# Shaping a minibinder against a sugar N-acetyltransferase

The surface this binder covers lies where the target's strands meet a helix, with a hydrophobic patch in the middle and polar and charged groups around the rim. The target is UDP-4-amino-4,6-dideoxy-N-acetyl-beta-L-altrosamine N-acetyltransferase from Phyllobacteriaceae, and the binder is a helical protein of 64 residues.

Target sequence: MNKPDGVVLHFRNVTELSEADLSKILSIRNELPVRNNMYTSHQIGAEEHKSWVDGLRSSPDRKFFSVEHGGKIVGAAGLSAINSAHKRADWAFYISQAVQGRGIGSALEQQFLDLVFSTFDIEKLNCEVIEFNEKVIAMHERFGFLREGFRRDHVIRDGRKYGAVLLGITKAEWESRK

Starting binder: MRRDFMAEAKKELERFLKEPGDPEPVLRKYKDSESAYFFLISRIPRNSPRRKRVEEVYKRLLAQ

Folding the sequences together gives this model.
């Protein structure tokens, strides 16, 4: 019973969350280490975040979920650019710095993508990662994502330009991984 | 609705998990909540026949 067997995560649609839970997600998004790996590094205000969440209710091309471990919100994961005609979407995530090094990132990728591919009519999942986020790129590759391109000068951060690595995986590739 | 929704959902879904039977009644009740469905399905072993049955029923209910 007391042995660590693995990380089990839970996911709740953010449109179903309380204001307190949404504030927790916002605080995680605004952590400096989290912001530094995003395309936009500014702090997000409470009203901006609320408007974004409210917009999800009328946006069939986006879904967003809390990532929960041990009854606590530890991050978020989402789908964007959902295209039902082509059965594809983009995905992204972030995890609180406070829980880094506990296997949560790997558990998130395994468990969220299992839910996505088994629940939604999606055949292809893509992501973009700013080029210096080498740990996330390597993690995607360990889970079978293939590099599909590189967008030069795609992001401007603090007066500097960075590329974005493009990665993707098909549902068939995901399901063949055991 | 939001005040007690997930607390009630978790109790009912945990009861279903412990006493397996036809998943359709519980899935029909909660089909409009991705949070409730994800709570349920993540607690069923990935490669089990029960998981496939629950997934099939859920997809059918969403198609209605």
């Amino acid at each position: 019973m007391n042995k660590p067997d693995g990380v089990v995560l839970h996911f709740r649609n953010v449109t179903e969350l309380s204001e307190a839970d949404l504030s927790k997600i916002l605080s995680i998004r605004n952590e400096l280490p989290v912001r530094n790996n995003m395309y936009t590094s500014h702090q997000i205000g409470a009203e901006e975040h609320k408007s974004w969440v409210d917009g999800l209710r009328s946006s069939p091309d986006r879904k967003f979920f809390s990532v929960e471990h041990g009854g606590k919100i530890v991050g978020a994961a989402g789908l964007s650019a959902i295209n039902s005609a082509h059965k594809r979407a983009d995905w992204a995530f972030y995890i609180s710095q406070a829980v880094q090094g506990r296997g949560i990132g790997s558990a998130l990728e395994q468990q969220f993508l299992d839910l996505v591919f088994s629940t939604f009519d999606i055949e292809k999942l893509n992501c973009e990662v700013i080029e210096f986020n080498e740990k996330v790129i390597a993690m995607h590759e360990r889970f079978g994502f293939l590099r599909e391109g590189f967008r030069r000068d795609h992001v401007i951060r603090d007066g500097r330009k960075y590329g974005a690595v493009l990665l993707g995986i098909t549902k068939a590739e995901w399901e063949s991984r055991k | 609705m939001r005040r007690d929704f997930m607390a009630e959902a978790k109790k009912e879904l945990e009861r279903f998990l412990k006493e397996p039977g036809d998943p359709e009644p519980v899935l029909r009740k909660y089909k409009d909540s991705e949070s409730a469905y994800f709570f349920l399905i993540s607690r069923i072993p990935r490669n089990s026949p029960r998981r496939k049955r629950v997934e099939e029923v859920y997809k059918r209910l969403l198609a209605q």

Every structure and outcome here is a computed prediction rather than a laboratory measurement. Each round mutates the running best, initially the starting binder, and mutations carry forward only when the variant improves on it.

## Round 1: E34T and R46E

When introduced into this binder, E34T and R46E are predicted to impair binding severely. Binder E34 forms a salt bridge with target K63 and a hydrogen bond with target N13, while binder R46 pairs with target D114. Threonine is short and uncharged, and glutamate at 46 would face another acid. Either could explain why the variant has no reliable placement on the target.

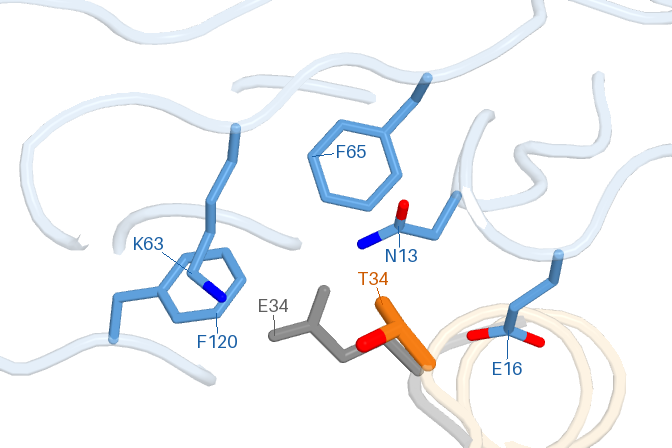
E34T laid onto the earlier pose near target N13, E16 and K63, with the old side chain gray, the new one orange and target residues blue. In every panel, a dashed line is a polar contact in that particular model; a bond that most other predictions lack is treated as absent in the text.

## Round 2: R2A, F5L and R46L

The predicted effect of R2A, F5L and R46L is that binding gets much weaker. No dependable complex emerges. Binder R2 and F5 have little to do with the target, so suspicion falls on leucine 46, which cannot keep the salt bridge to target D114, though effects on the binder's fold are possible.

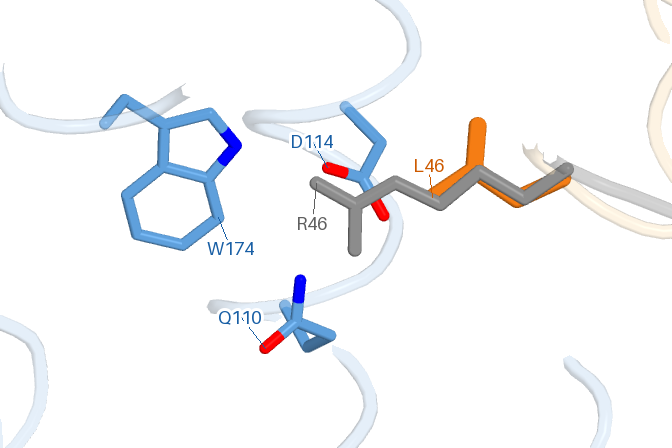
R46L beside target Q110, D114 and W174.

## Round 3: S33N, S35N and F38H

For the S33N, S35N and F38H variant, the predicted verdict is a greatly impaired binder. Both binder serines hydrogen-bond to target E16, and binder F38 rests against target F65, L115, T119 and F120. The variant's position is uncertain. Asparagines may crowd the serine sites, and polar histidine may suit the hydrophobic patch poorly.

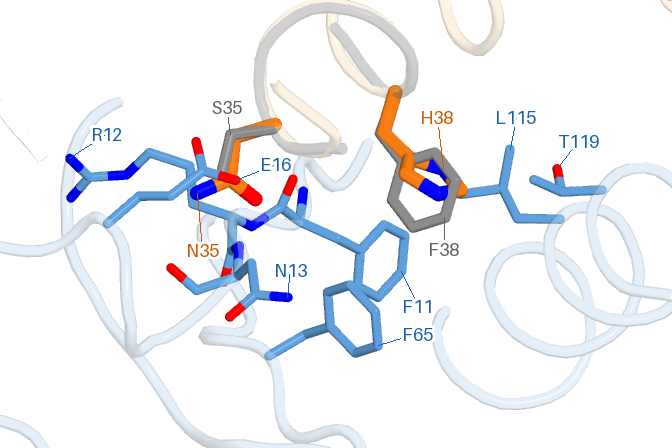
S35N and F38H laid onto the earlier pose, with target N13, E16, F65 and L115.

## Round 4: F38A, I44L and E55Q

The binder is altered by F38A, I44L and E55Q, and its modelled grip loosens sharply. Alanine removes the ring that covers the target's hydrophobic patch, whereas binder I44 and E55 make little or no contact. An unfilled space plausibly explains why the variant finds no settled position.

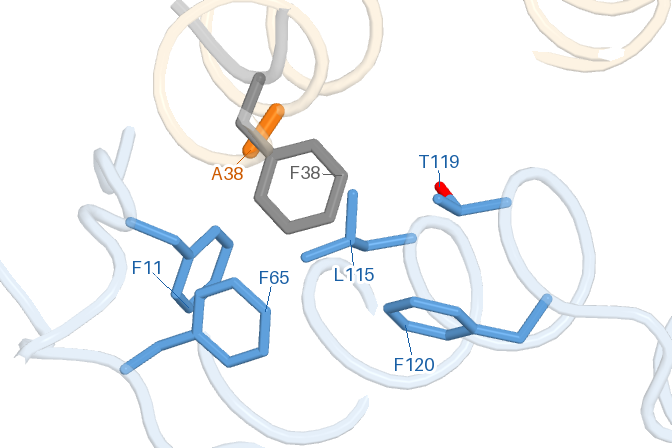
F38A among target F11, F65, L115, T119 and F120.

## Round 5: R2H, S35I and I41W

Introduced together, R2H, S35I and I41W are expected to impair binding greatly. The complex is no longer well defined. Binder S35 hydrogen-bonds to target E16 and the backbone of target N13, and isoleucine has no hydroxyl to offer. Tryptophan may also be too bulky where binder I41 just grazes target L115.

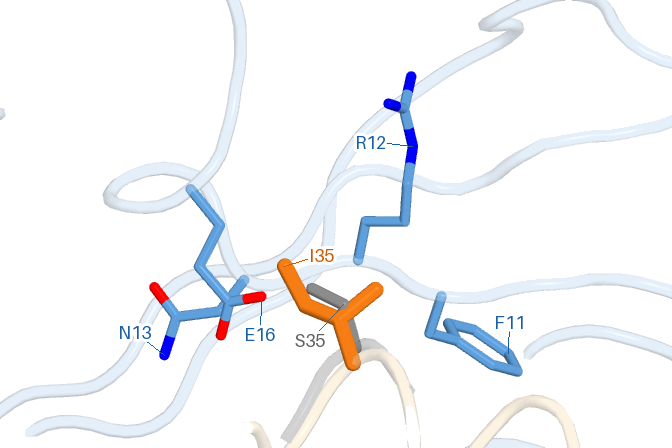
S35I laid onto the earlier pose, with target F11, R12, N13 and E16.

## Round 6: F38A and S42I

The expected effect of F38A and S42I is that binding gets stronger, and this variant becomes the running best. Binder A38 keeps only the contact with target L115. One helical turn away, where serine scarcely reached target L9, binder I42 now lies against target F11, Q111 and L115.

Binder M6 gains target H10, and binder R43 gains target V8 and the L9 backbone, while losses include the salt bridge from binder R46 to target D114. Since F38A also appears in round 4, a reasonable inference is that alanine works here because isoleucine supplies replacement hydrophobic bulk.

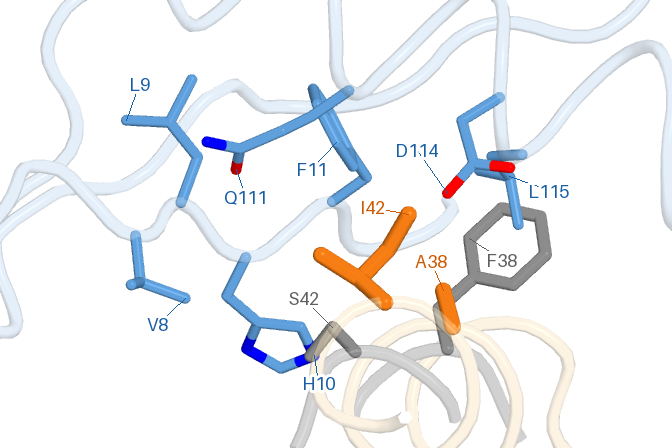
F38A and S42I with target L9, F11, Q111 and L115.

## Round 7: A38L and E55V

For the A38L and E55V variant, the computed verdict is a much poorer binder. It cannot be placed with confidence. Binder A38 touches target L115, and leucine may overfill that space now that binder I42 is nearby. Binder E55 only brushes target S118, and valine's share in the result is unresolved.

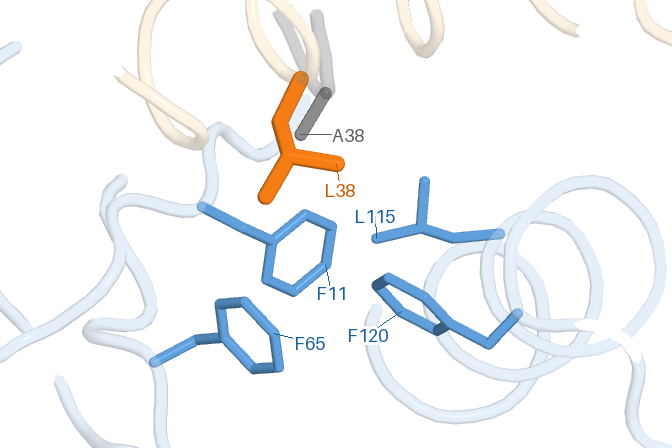
A38L with target F11, F65, L115 and F120.

## Round 8: A38L and E56A

The binder is altered by A38L and E56A, and its predicted grip becomes far looser. Binder L38 adds a contact with target F65, but binder I42 loses target L115 and binder R43 loses its bond to the target L9 backbone. Position 56 makes no lasting contact, so leucine probably nudges the helix out of place.

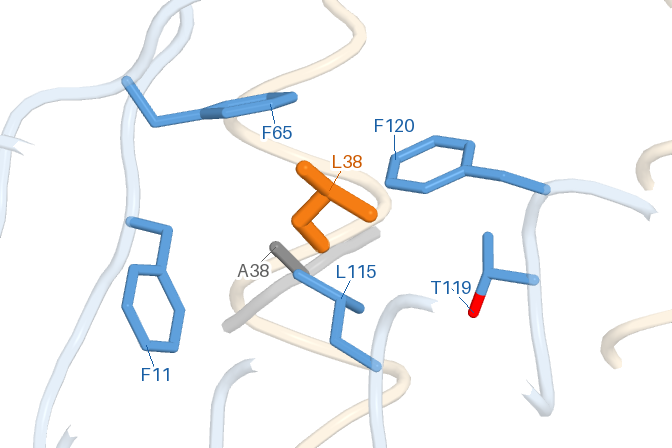
A38L beside target F11, F65, L115 and T119.

## Round 9: R2G, I41V and R46Y

When introduced into this binder, R2G, I41V and R46Y have little effect on predicted binding, so none carries forward. Binder Y46 stays against target D114, trades arginine's bond to the target R177 backbone for one to E175, and reaches target K178. Binder V41 remains marginal and G2 makes no steady contact. Binder R51 loses a salt bridge to target D114, so gains and losses may cancel.

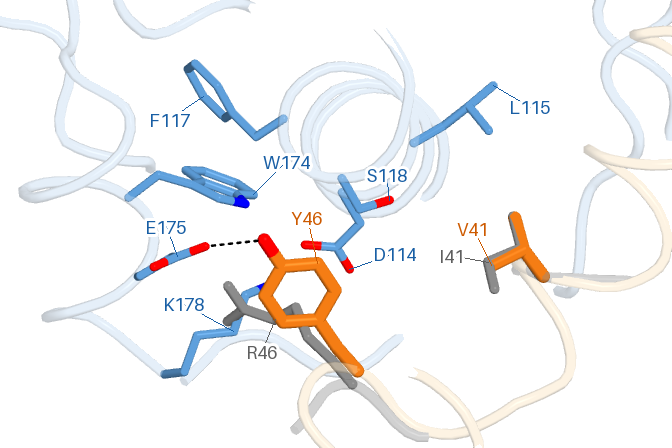
R46Y and I41V with target D114, L115, E175 and K178.

## Round 10: S35N and R43G

The effect of S35N and R43G is that predicted binding gets much weaker. The variant lacks a convincing docked position. Binder S35 bonds to target H10, N13 and E16, and binder R43 holds target V8 and L9. Asparagine may not fit the serine's niche, while glycine removes a side chain and tends to destabilize helices.

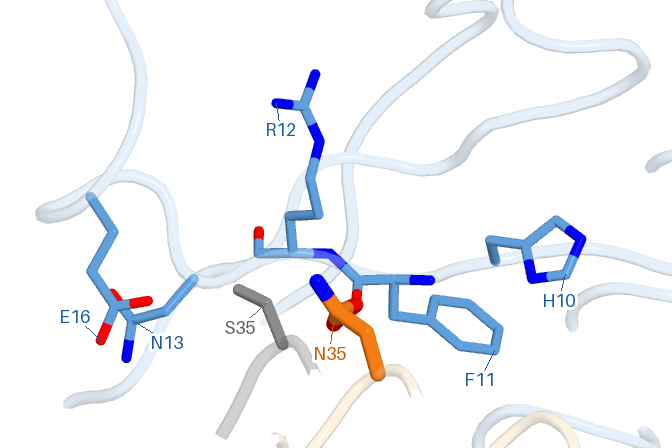
S35N beside target H10, R12, N13 and E16.

## Round 11: R2G, V26F and R46Y

For the R2G, V26F and R46Y variant, the predicted verdict is a severely impaired binder. Binder Y46 now meets target N2 and K178, without the contacts to D114 and E175 seen in round 9, and binder I42 loses target L115. Position 26 makes no steady target contact, so phenylalanine may act through the binder's own packing, although this variant also lacks round 9's I41V.

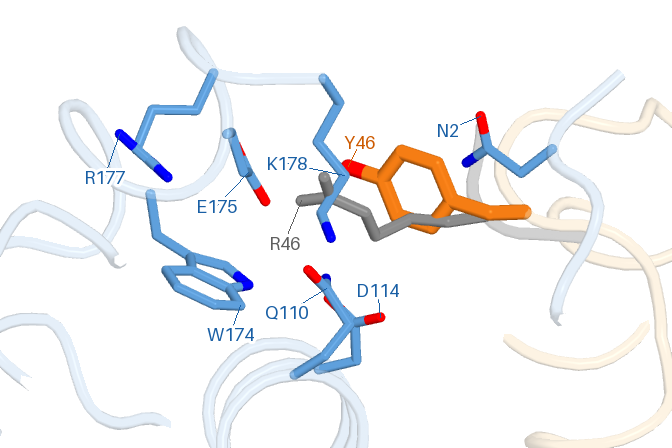
R46Y with target N2, D114, E175 and K178.

## Round 12: G21D, A38L and R46Y

The binder is altered by G21D, A38L and R46Y, and its computed grip slackens greatly. No trustworthy arrangement remains to inspect. Crowding by leucine near target L115 would agree with rounds 7 and 8, but replacing the binder's loop glycine, away from the interface, could also strain the fold.

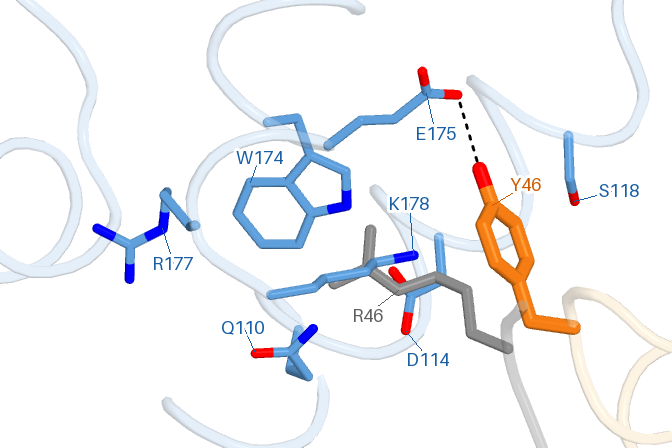
R46Y near target D114, E175, R177 and K178.

## Round 13: S35G, R43A and N47S

Introduced together, S35G, R43A and N47S are predicted to impair binding heavily. The binder's placement becomes unreliable. Glycine removes the hydroxyl that serves target N13 and E16, and alanine is probably too short to reach target V8 and L9. Binder N47 has no stable contact to lose.

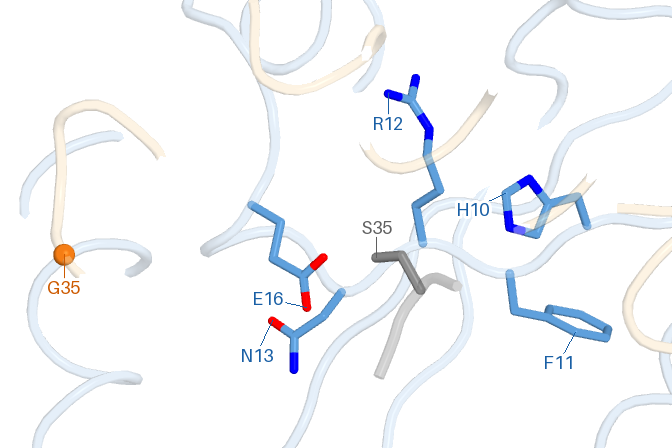
S35G laid onto the earlier pose, with target H10, R12, N13 and E16.

## Round 14: K10H, S35H and F39Y

The expected effect of K10H, S35H and F39Y is that binding gets far weaker. In the running best, binder F39 leans on target H10, which binder K10 just skims. The variant has no clear binding mode. A histidine ring in the serine's niche beside target N13 seems the likeliest cause, though the other mutations may contribute.

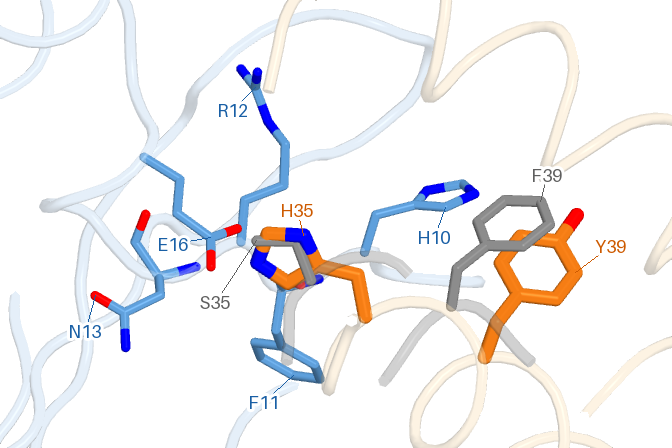
S35H and F39Y with target H10, R12, N13 and E16.

## Round 15: I41V, R46Y and E55V

For the I41V, R46Y and E55V variant, the predicted verdict is a greatly improved binder, and it becomes the running best. Binder Y46 lies against target D114, S118, E175 and K178 and hydrogen-bonds to E175. Binder V55 settles onto target S118, which glutamate hardly reached, while V41 stays peripheral. Elsewhere, binder K10 gains target H10, binder E34 regains target F65, and binder Y37 bonds to target T119.

Round 9 shares I41V and R46Y, and likewise loses the binder R51 salt bridge. This suggests that compact V55 helps the binder seat closely, but that round also carries R2G, so valine's effect is not isolated.

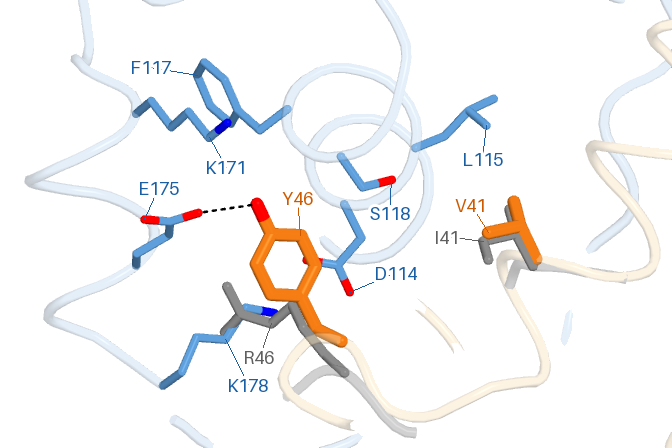
R46Y and I41V with target D114, L115, S118, E175 and K178.

## Round 16: K10E and Y46R

The binder is altered by K10E and Y46R, and its modelled grip is much loosened. Arginine restores a salt bridge to target D114 but gives up tyrosine's contacts with target S118, E175 and K178. Binder E10 hardly reaches target H10, and binder R51 loses its hold on target D114. The salt bridge apparently cannot repay these combined losses.

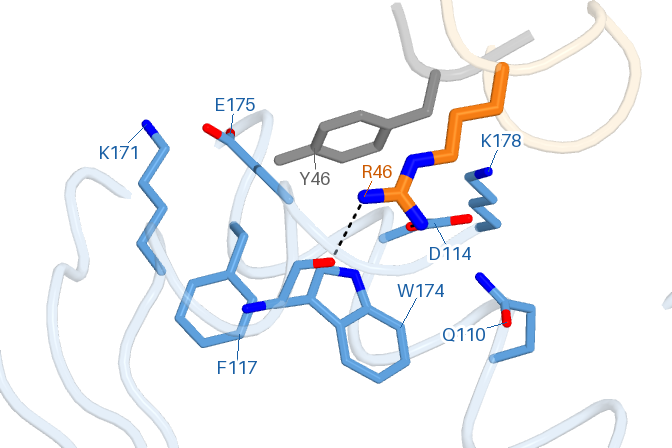
Y46R beside target D114, W174, E175 and K178.

## Round 17: E34D and A38G

When introduced into this binder, E34D and A38G are expected to impair binding severely. The docking becomes uncertain. Aspartate keeps the charge but may fall short of target K63 and N13. Glycine removes the methyl group that touches target F11 and L115, and may soften the helix.

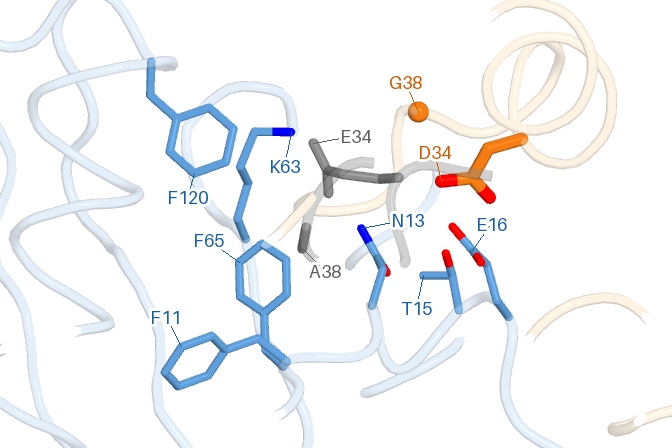
E34D and A38G laid onto the earlier pose, with target F11, N13, K63 and F65.

## Round 18: R43L and Y58R

The effect of R43L and Y58R is that predicted binding gets far weaker. Binder L43 touches target H10 instead of V8 and cannot make arginine's hydrogen bond to the target L9 backbone. Binder M6, K10 and S35 all lose contacts with target H10, suggesting a disturbance along that edge. At binder position 58, arginine gives up only a faint contact with target T119.

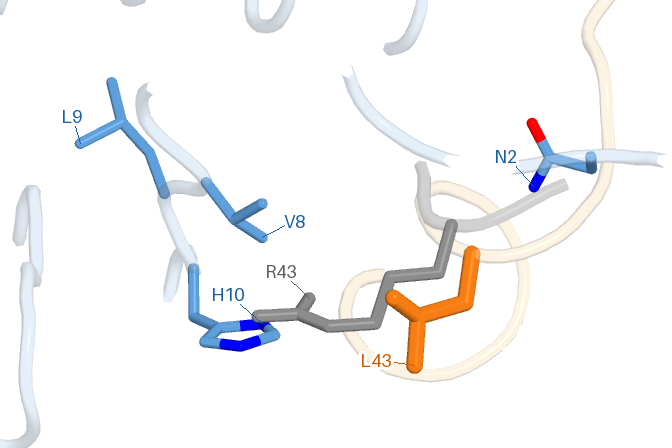
R43L with target N2, V8, L9 and H10.

## What this target wants from a binder

The best design overall comes from round 15 and carries F38A, I41V, S42I, R46Y and E55V. Its interface is confidently modelled, and its predicted binding is far better than the starting binder's.

Final binder: MRRDFMAEAKKELERFLKEPGDPEPVLRKYKDSESAYAFLVIRIPYNSPRRKRVVEVYKRLLAQ

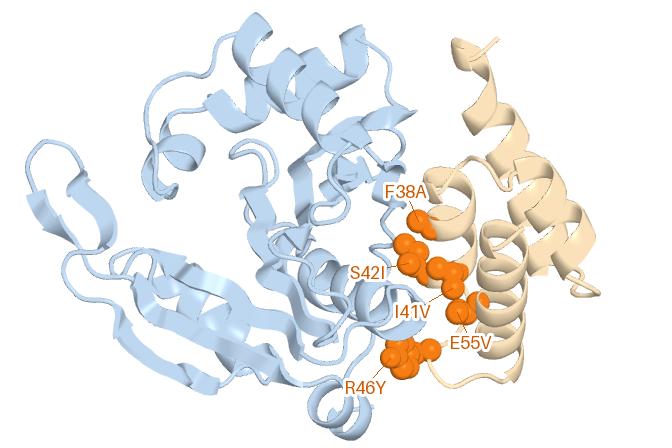
The final complex, with the target pale blue, the binder pale orange and side chains that differ from the start as orange spheres.

The predictions favor an interface carried by the binder's third helix. Its polar anchors are glutamate at 34, long enough to reach target K63, serine at 35, small and able to bond to target N13 and E16, and arginine at 43, reaching the target L9 backbone. Between them, alanine at 38 and isoleucine at 42 share target F11 and L115. Beyond this helix, the favored combination is tyrosine at 46, against target D114 and E175, with valine at 55 on target S118, alongside the peripheral valine at 41.

The predictions disfavor variants that shorten binder E34, replace S35 or R43, or put leucine or glycine at 38 beside I42. Because every mutation comes with others, these preferences are inferences about combinations: F38A, R46Y and E55V each appear in both the best design and much poorer ones.